Client: The antibody covers one continuous surface of a HicB-like antitoxin domain-containing protein: an acidic stretch of strand and loop, a mixed strand face beside it, and a helical patch at the far side. What holds it there? The sequences are below, numbered sequentially along each chain.

Target: MKTISEIRKGGIDFEIAIEQDEDGWVIVTIPALPGCVSQGKTESEAKKNSAEAIGLHLSALARDSLTRRLPGEPGGSP

Starting antibody: VH: EVQLVESGAEVKKPGSSVKVSCKASGGLKKRYAITWVRQAPGQGLEWVGGFIIVTKTANYAQKFQGRVTITADESTSTAYMELTSLTSEDTAVYYCARDGFVRGFSDYPWGQGTLVTVSS VL: DIQLTQSPSSLSASVGDRVTITCQASQDVYKLLNWYQQKPGKAPNLLIYDATNLQTGVPSRFRGSGSGTDFTFTISSLQPEDIATYYCQQTFGFRYTFGQGTRLEIK

Folding the sequences together gives this model.
């Protein structure tokens, strides 16, 4: 069963999808961030972990964008 | 007690392709990702890529972009790595490994490794 | 891709010695840095995750520290079974890289 909820991170509200696997683990996916996934034994734990995962994922995306926009960095790829 | 069992060793000619399988005895659950790591003889570990089960998305190391495809079949509990346009530099042991999104919650088993030898 | 450079590439130490290995990332990886041990003929084994956390079942003599770009792995008192090659691995953005490895031998 899939539940839609929200989580606030960095002043932004993210829609999240919450579901359980066969073993009762709670999995959180973030539709706006397809590569961002988190988990926990409880819904509360999974939501907490996903807030941290969102922050890290946004940092990765921002780093990739800035690297593309700032050519000429030593060791950077063209 | 999850085990990852990889397919057998392969000998390939340059220019051909190889597809290595990795079967997980405990299944491919949505909370996991599967990664592939290779090791050429006498060399270090090299990440090839990974696949997120729940989102069905893959990421690959830059050097393999365009030559590698990583997939998973939840119904057979099997992940696959296919590498194309092989050269002798692709000779290595290829490991599959299970990963998670939050460390500390589960074991991180590795397969036994599959030797792929590319020679003319 | 983010480059990881380990130092030293190899070392020899005596049983009971304190061993220190460093790993430097080419850009900030926050605390997303793991340490693996690999013995000859075997798959790698996770020792430390997210810079400082000991994996379940790993002896407490293994320790990790650091964040950002500079990380340290320490064995407080070297044991004979610690002969192995050690690798750092970063996991930032689900695009992993490994360091080149550090071969550890007993004198």
């Amino acid at each position: 069963m899939k539940t839609i909820s929200e989580i606030r991170k960095g002043g932004i509200d993210f829609e999240i999808a919450i579901e359980q696997d066969e073993d009762g683990w709670v999995i959180v996916t973030i539709p706006a961030l397809p590569g961002c996934v988190s988990q926990g034994k409880t819904e509360s734990e999974a939501k907490k972990n996903s807030a941290e995962a969102i922050g890290l994922h946004l940092s990765a995306l921002a780093r990739d964008s800035l690297t593309r926009r700032l050519p000429g960095e030593p060791g950077g790829s063209p | 007690e999850v085990q990852l069992v990889e397919s057998g060793a392969e000998v390939k000619k340059p220019g051909s392709s190889v597809k290595v399988s990795c079967k997980a005895s405990g299944g491919l659950k949505k909370r996991y990702a599967i990664t592939w790591v290779r090791q050429a003889p006498g060399q270090g570990l090299e990440w090839v890529g990974g696949f997120i089960i729940v989102t069905k998305t893959a990421n690959y190391a830059q050097k393999f972009q365009g030559r590698v495809t990583i997939t998973a079949d939840e119904s057979t509990s099997t992940a696959y790595m296919e590498l194309t346009s092989l050269t002798s530099e692709d000779t290595a042991v290829y490991y599959c490994a299970r990963d998670g999104f939050v460390r500390g919650f589960s074991d991180y088993p590795w397969g036994q490794g599959t030797l792929v030898t590319v020679s003319s | 891709d983010i480059q990881l450079t380990q130092s030293p590439s190899s070392l020899s130490a005596s049983v009971g010695d304190r061993v220190t290995i460093t790993c430097q990332a080419s850009q900030d990886v926050y605390k997303l840095l793991n340490w693996y041990q690999q013995k000859p003929g075997k798959a790698p084994n996770l020792l430390i995750y997210d810079a400082t956390n000991l994996q379940t079942g790993v002896p407490s003599r293994f320790r990790g520290s650091g964040s950002g770009t500079d990380f340290t792995f320490t064995i407080s008192s070297l044991q004979p079974e610690d002969i192995a090659t050690y690798y750092c691995q970063q996991t930032f953005g689900f695009r992993y890289t490994f360091g080149q490895g550090t071969r550890l031998e007993i004198k």

Consultant: Heavy K29, K30 and R31 form salt bridges with target E22, E19, D21 and D23. Heavy I52, V54 and F101 pack around target V37, I27 and G35, while heavy V102 and F105 reach Q39, N49, W25 and E45. The light chain takes the helical side: Q27 meets target R63, and Y30, L32 and F92 cover L56, S59 and A60. Both the structures and the effects discussed here are a prediction model's expectations, not measurements, and real binding may differ.

Client: Take the first variant, heavy T55P with light G93K.

Consultant: It is predicted to be deleterious, so the parent sequence stays as it is. In the parent sequence, heavy T55 lightly contacts target T29, P34 and V37, and light G93 just reaches A60. The model cannot place the variant reliably, so its new contacts can't be read. Lysine does put a long, charged side chain where glycine has none, which may contribute, but the two mutations aren't separated.

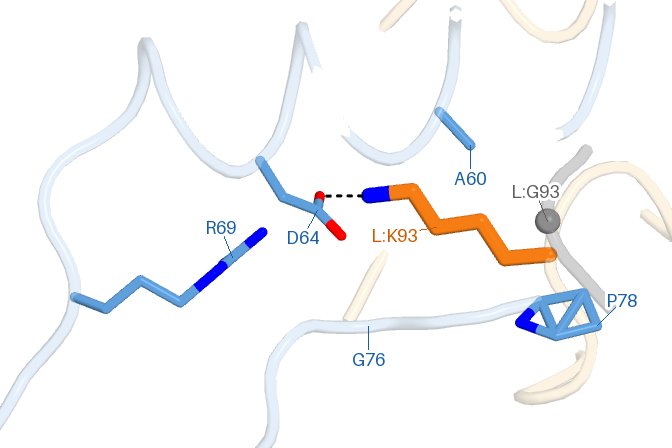
Light G93K, with the old residue in gray, the new one in orange and target residues including A60 and D64 in blue. Here and below, any dashes link polar atoms that lie close in one sampled model; the text counts only contacts that most of the models share.

Client: What about heavy R31E together with light Y30R?

Consultant: This variant underperforms in silico, and neither mutation is kept. Heavy R31 bridges target D21 and D23 and also packs against W25 and I27; light Y30 rests on L56 and S59. Again the variant has no trustworthy placement. Glutamate would bring negative charge to an already acidic patch, so repulsion is a likely factor, though the share due to Y30R is unknown.

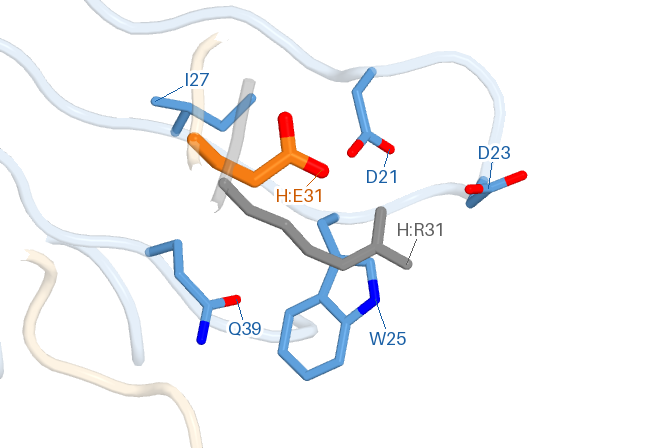
Heavy R31E beside target residues D21, D23, W25, I27 and Q39.

Client: Next, heavy F105Y and light F94P.

Consultant: Predicted affinity increases, and both mutations enter the parent sequence. Heavy F105 packs on target W25, Q39, G40 and E45. Tyrosine keeps the first three and hydrogen-bonds to E45 and N49, plausibly because its hydroxyl adds polarity to an aromatic ring. Light residue 94 has no lasting target contact before or after, so its part in the gain can't be judged from this pair.

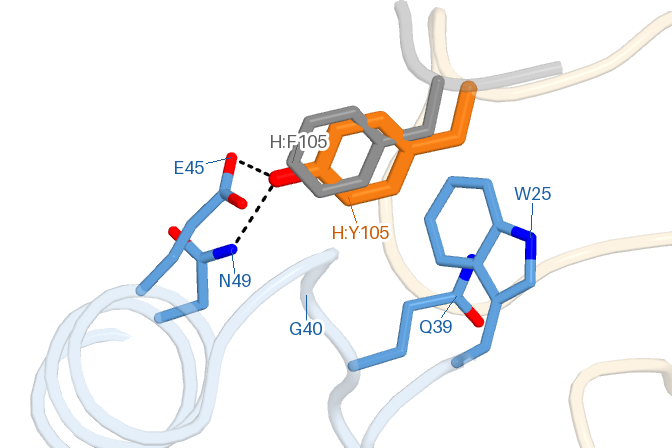
Heavy F105Y among target residues W25, Q39, G40, E45 and N49.

Client: Does heavy D99T change anything?

Consultant: It is predicted to be neutral, and the parent sequence is unchanged. Neither aspartate nor threonine at heavy 99 holds a steady contact with the target. Elsewhere, light R95 gains a salt bridge with target D64, while heavy Y105 loses its packing on G40. With no direct contact at stake, a small effect is unsurprising.

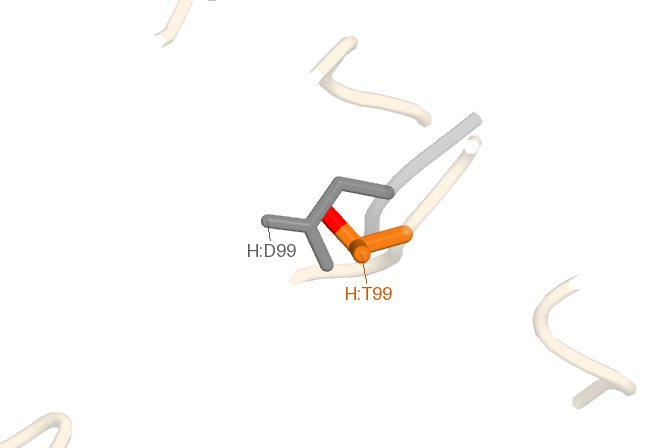
Heavy D99T, with no target residue close enough to be drawn.

Client: Consider heavy T55L combined with heavy Y105P.

Consultant: The pair is expected to be a far weaker binder, and it is dropped. Heavy L55 actually touches more than T55 does, adding target G35 and V37 to T29. Heavy P105, however, only grazes W25 and Q39, and the hydrogen bonds to E45 and N49 disappear. Heavy V102 also loses Q39 and N49, while heavy R103 gains a salt bridge with E52. Losing the tyrosine's ring and hydroxyl is the likelier cause, but the pair doesn't prove it.

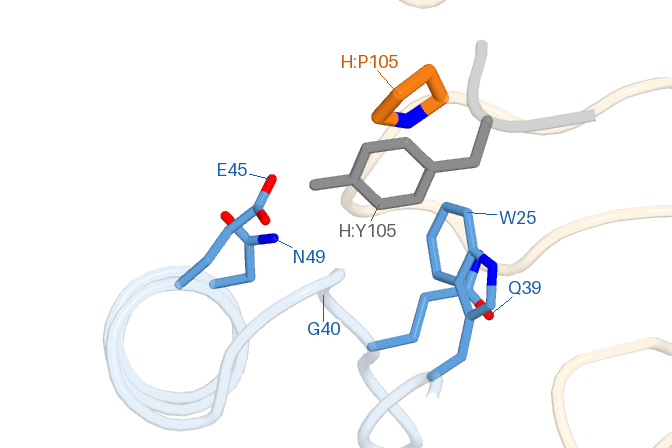
Heavy Y105P and the target residues W25, Q39, G40, E45 and N49.

Client: And heavy A58T by itself?

Consultant: This one outperforms the parent sequence in silico and is carried forward. The contacts don't directly explain why: neither alanine nor threonine at heavy 58 holds the target. At a distance, light P94 now packs on target D64 and light R95 forms a salt bridge with it, while heavy I52 loses V37. Whether those shifts cause the gain is unclear.

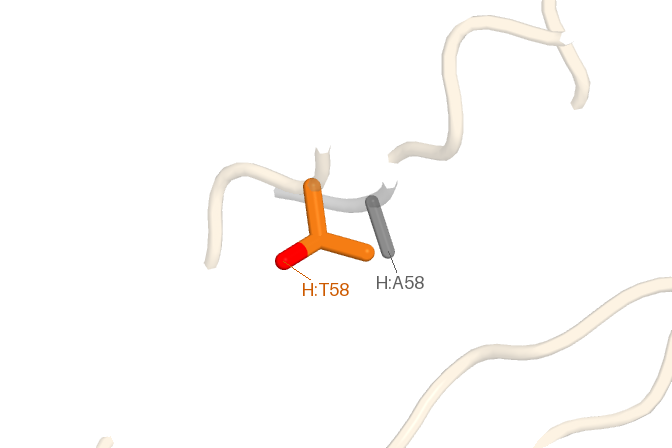
Heavy A58T, drawn without target residues because none lies close enough.

Client: Now light Q27N with light F92L.

Consultant: The variant is predicted to bind more tightly, and both mutations join the parent sequence. Light Q27 only brushes target R63 and T67, whereas N27 packs on R63. Light F92 covers L56, S59, A60 and R63; the smaller L92 keeps L56 and A60. Light Y30 gains a hydrogen bond to S59, and light P94 now packs on A60 as well. Leucine may simply suit this small, largely nonpolar spot, but the gain belongs to the pair.

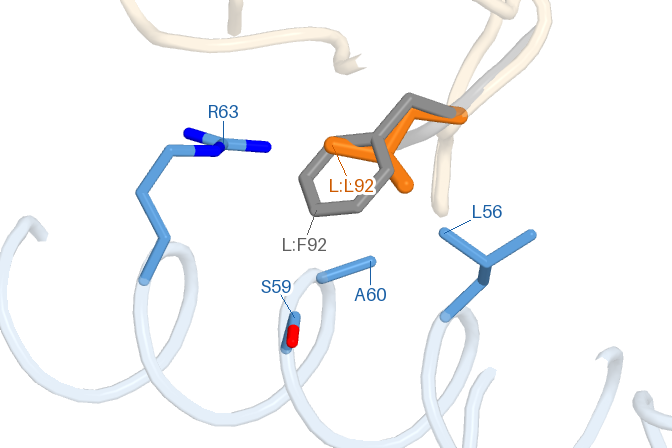
Light F92L next to target residues L56, S59, A60 and R63.

Client: What if heavy Y105F is made in this parent sequence?

Consultant: It is predicted to be deleterious, so Y105 remains. Tyrosine packs on target W25, Q39 and G40 and hydrogen-bonds to E45 and N49; phenylalanine retains only the packing on W25. As the only mutation here, it isolates the position: the hydroxyl appears to matter, probably because it supplies the polar contacts that phenylalanine cannot.

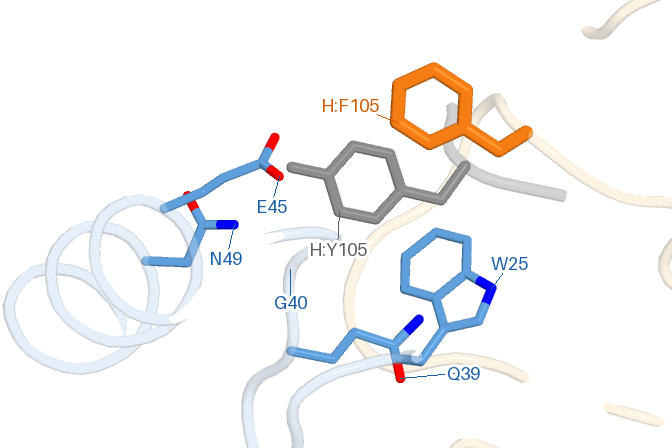
Heavy Y105F with target residues W25, Q39, G40, E45 and N49.

Client: Then light G93S plus light P94N.

Consultant: Predicted affinity decreases, and the parent sequence keeps both original residues. Light G93 sits lightly against target A60 and R63, and P94 packs on A60 and D64; neither replacement keeps a steady contact. Heavy I52 also loses G35 and V37, although heavy K29 gains a salt bridge with E22. Swapping nonpolar proline for polar asparagine may weaken the packing, but the two mutations can't be told apart.

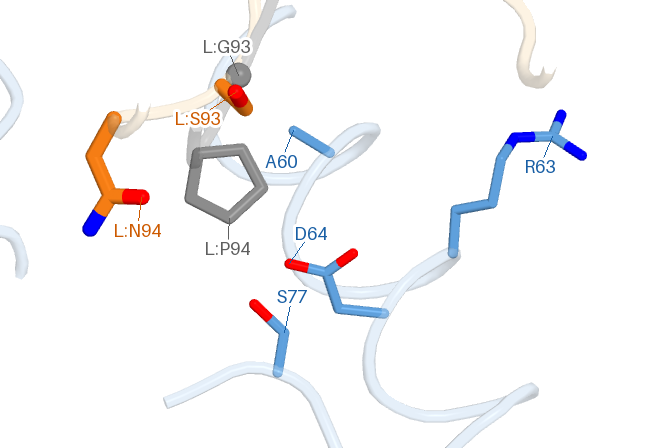
Light P94N and G93S near target residues A60, R63, D64 and S77.

Client: How does heavy L28V with light L32Y do?

Consultant: Much worse: it is predicted to bind far more weakly, and it is not adopted. Heavy 28 has no steady target contact with either residue. Light Y32 keeps the packing of L32 on target L56 and even adds a hydrogen bond to E52. Against that, heavy I52 loses V37 and heavy Y105 loses its hydrogen bond to N49. These changes don't fully account for so large a drop.

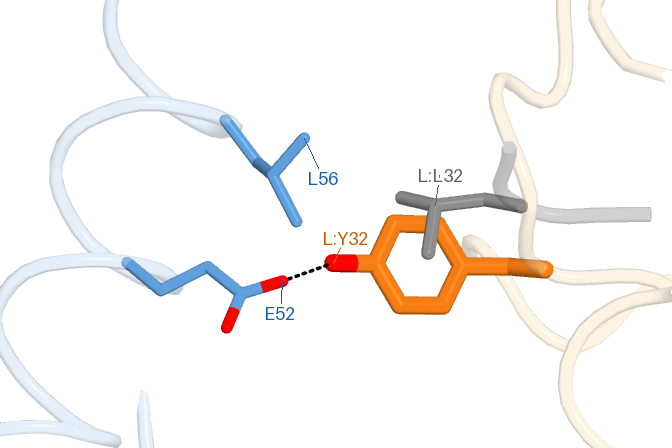
Light L32Y and target residues E52 and L56.

Client: Heavy F101W and light R95N?

Consultant: The variant is strongly deleterious by prediction, and neither mutation is retained. Heavy F101 packs on target V37, but W101 merely skims V37 and G35. Light R95 bridges D64 despite lying near the like-charged R68; N95 has no steady contact. The whole binding pose shifts, and heavy Y105 loses its bond to N49. Asparagine's lack of charge explains the missing salt bridge, but not how the damage divides between the two mutations.

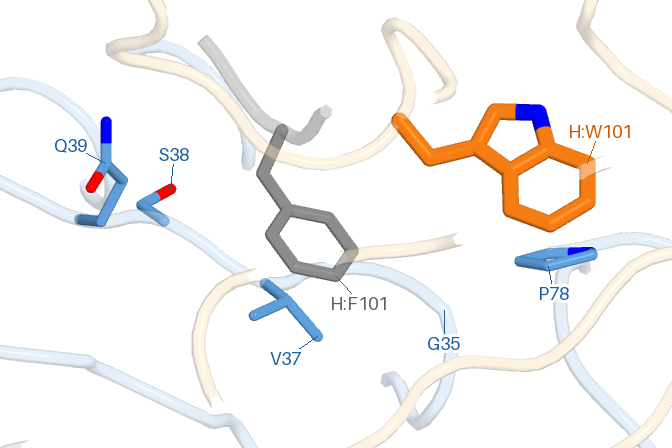
Heavy F101W near target residues including G35, V37 and Q39.

Client: Heavy K29L alongside light L92F?

Consultant: Together they are expected to make a far weaker binder, so K29 and L92 stay. Heavy K29 forms a salt bridge with target D23, which uncharged leucine cannot replace; L29 packs on D21 instead. Light F92 gains S59 but gives up L56. The backbones of heavy K30 and R31 pick up hydrogen bonds to D21, yet heavy Y105 loses Q39 and N49. The lost charge is a probable contributor, not a proven one.

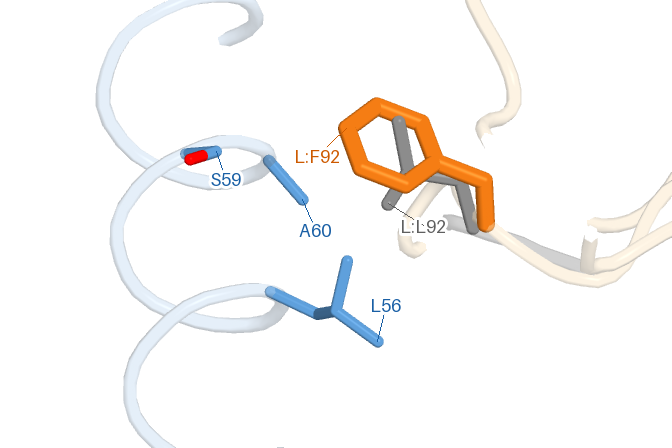
Light L92F over target residues L56, S59 and A60.

Client: And heavy F101L, with nothing else altered?

Consultant: It underperforms the parent sequence in silico, so F101 is kept. Leucine still packs on target V37, and some contacts are even gained: heavy R31 reaches Q39, and heavy T57 hydrogen-bonds to the backbone of P34. Heavy V102 trades N49 for S38. The contact list gives no clear reason; leucine's smaller, non-aromatic side chain may fill the space less well.

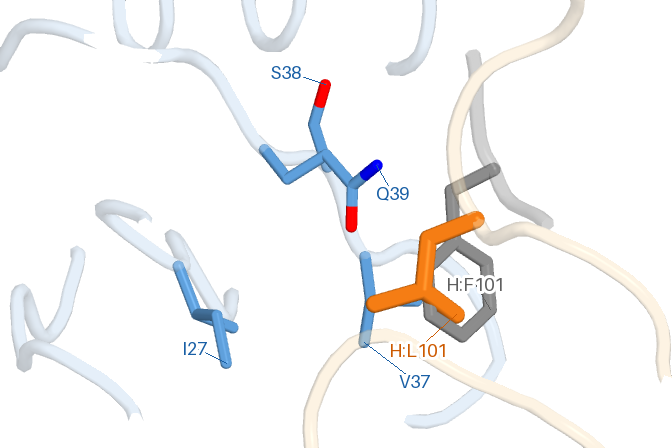
Heavy F101L near target residues I27, V37, S38 and Q39.

Client: Try heavy Y105F again, now with light P94F.

Consultant: This combination is predicted to be far more deleterious than a plain loss, and it is rejected. Heavy F105 again holds only target W25. Light P94 packs on A60 and D64, whereas F94 just brushes G35, and the light R95 salt bridge with D64 is gone. Since Y105F alone costs less, P94F seems to add harm of its own, perhaps because the bulkier ring doesn't fit there.

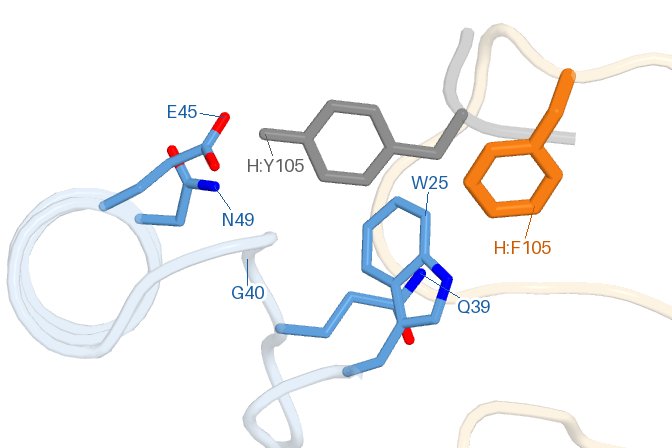
Heavy Y105F with target residues W25, Q39, G40, E45 and N49, in the variant that also carries light P94F.

Client: What of light G93H with light R95V?

Consultant: Predicted affinity falls sharply, and the parent sequence stands. Light H93 makes only light contact with target A60 and D64, little different from G93. Light V95 is uncharged and loses the salt bridge with D64, and light P94 lets go of A60 and D64. Light D28 gains a salt bridge with R63, evidently not enough to compensate. The lost charge is a reasonable suspect, though G93H may contribute.

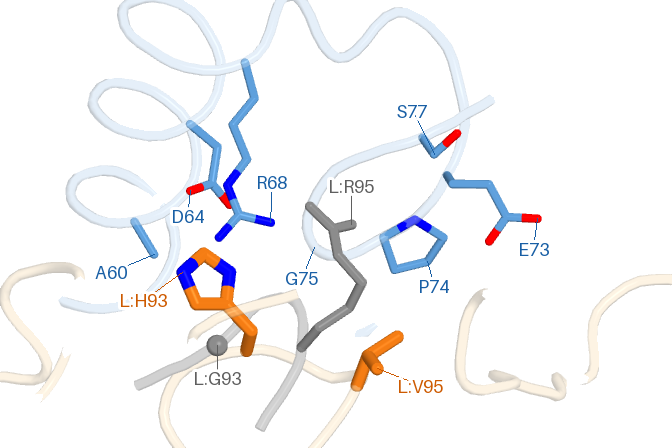
Light G93H and R95V near target residues including A60, D64 and R68.

Client: Which design comes out best overall?

Consultant: The parent sequence carrying heavy A58T and F105Y with light Q27N, F92L and F94P. It is predicted to be a far stronger binder than the starting antibody, with moderate confidence in its modelled interface.

Best design: VH: EVQLVESGAEVKKPGSSVKVSCKASGGLKKRYAITWVRQAPGQGLEWVGGFIIVTKTTNYAQKFQGRVTITADESTSTAYMELTSLTSEDTAVYYCARDGFVRGYSDYPWGQGTLVTVSS VL: DIQLTQSPSSLSASVGDRVTITCQASNDVYKLLNWYQQKPGKAPNLLIYDATNLQTGVPSRFRGSGSGTDFTFTISSLQPEDIATYYCQQTLGPRYTFGQGTRLEIK

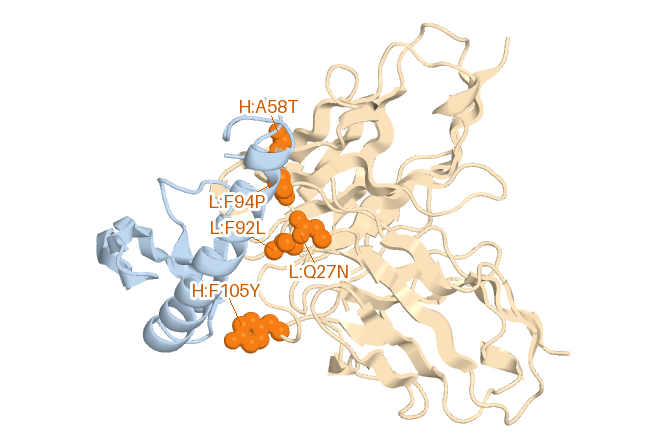
The whole final complex, target in pale blue and antibody in pale orange, with side chains that differ from the start as orange spheres.

Client: So what does this target want from a binder?

Consultant: The predictions favor positive charge facing the acidic stretch: heavy K29 and R31 against target D21 and D23, with K30, never varied, on E19. Acidic or uncharged replacements there appear only in losing pairs. Heavy 105 has the clearest case: an aromatic ring with a hydroxyl, since phenylalanine alone is worse. Heavy 101 favors phenylalanine against V37; leucine alone is worse, and tryptophan fares badly in a pair.

On the helical side, the predictions favor compact nonpolar side chains: light L32 on L56, L92 on L56 and A60, and P94 on A60 and D64. Of these, only the case against phenylalanine at 94 is partly isolated. Light R95 looks valuable for its salt bridge with D64, and G93 is best left small, but both rest on paired mutations. Heavy A58T is a reminder that a helpful position need not touch the target.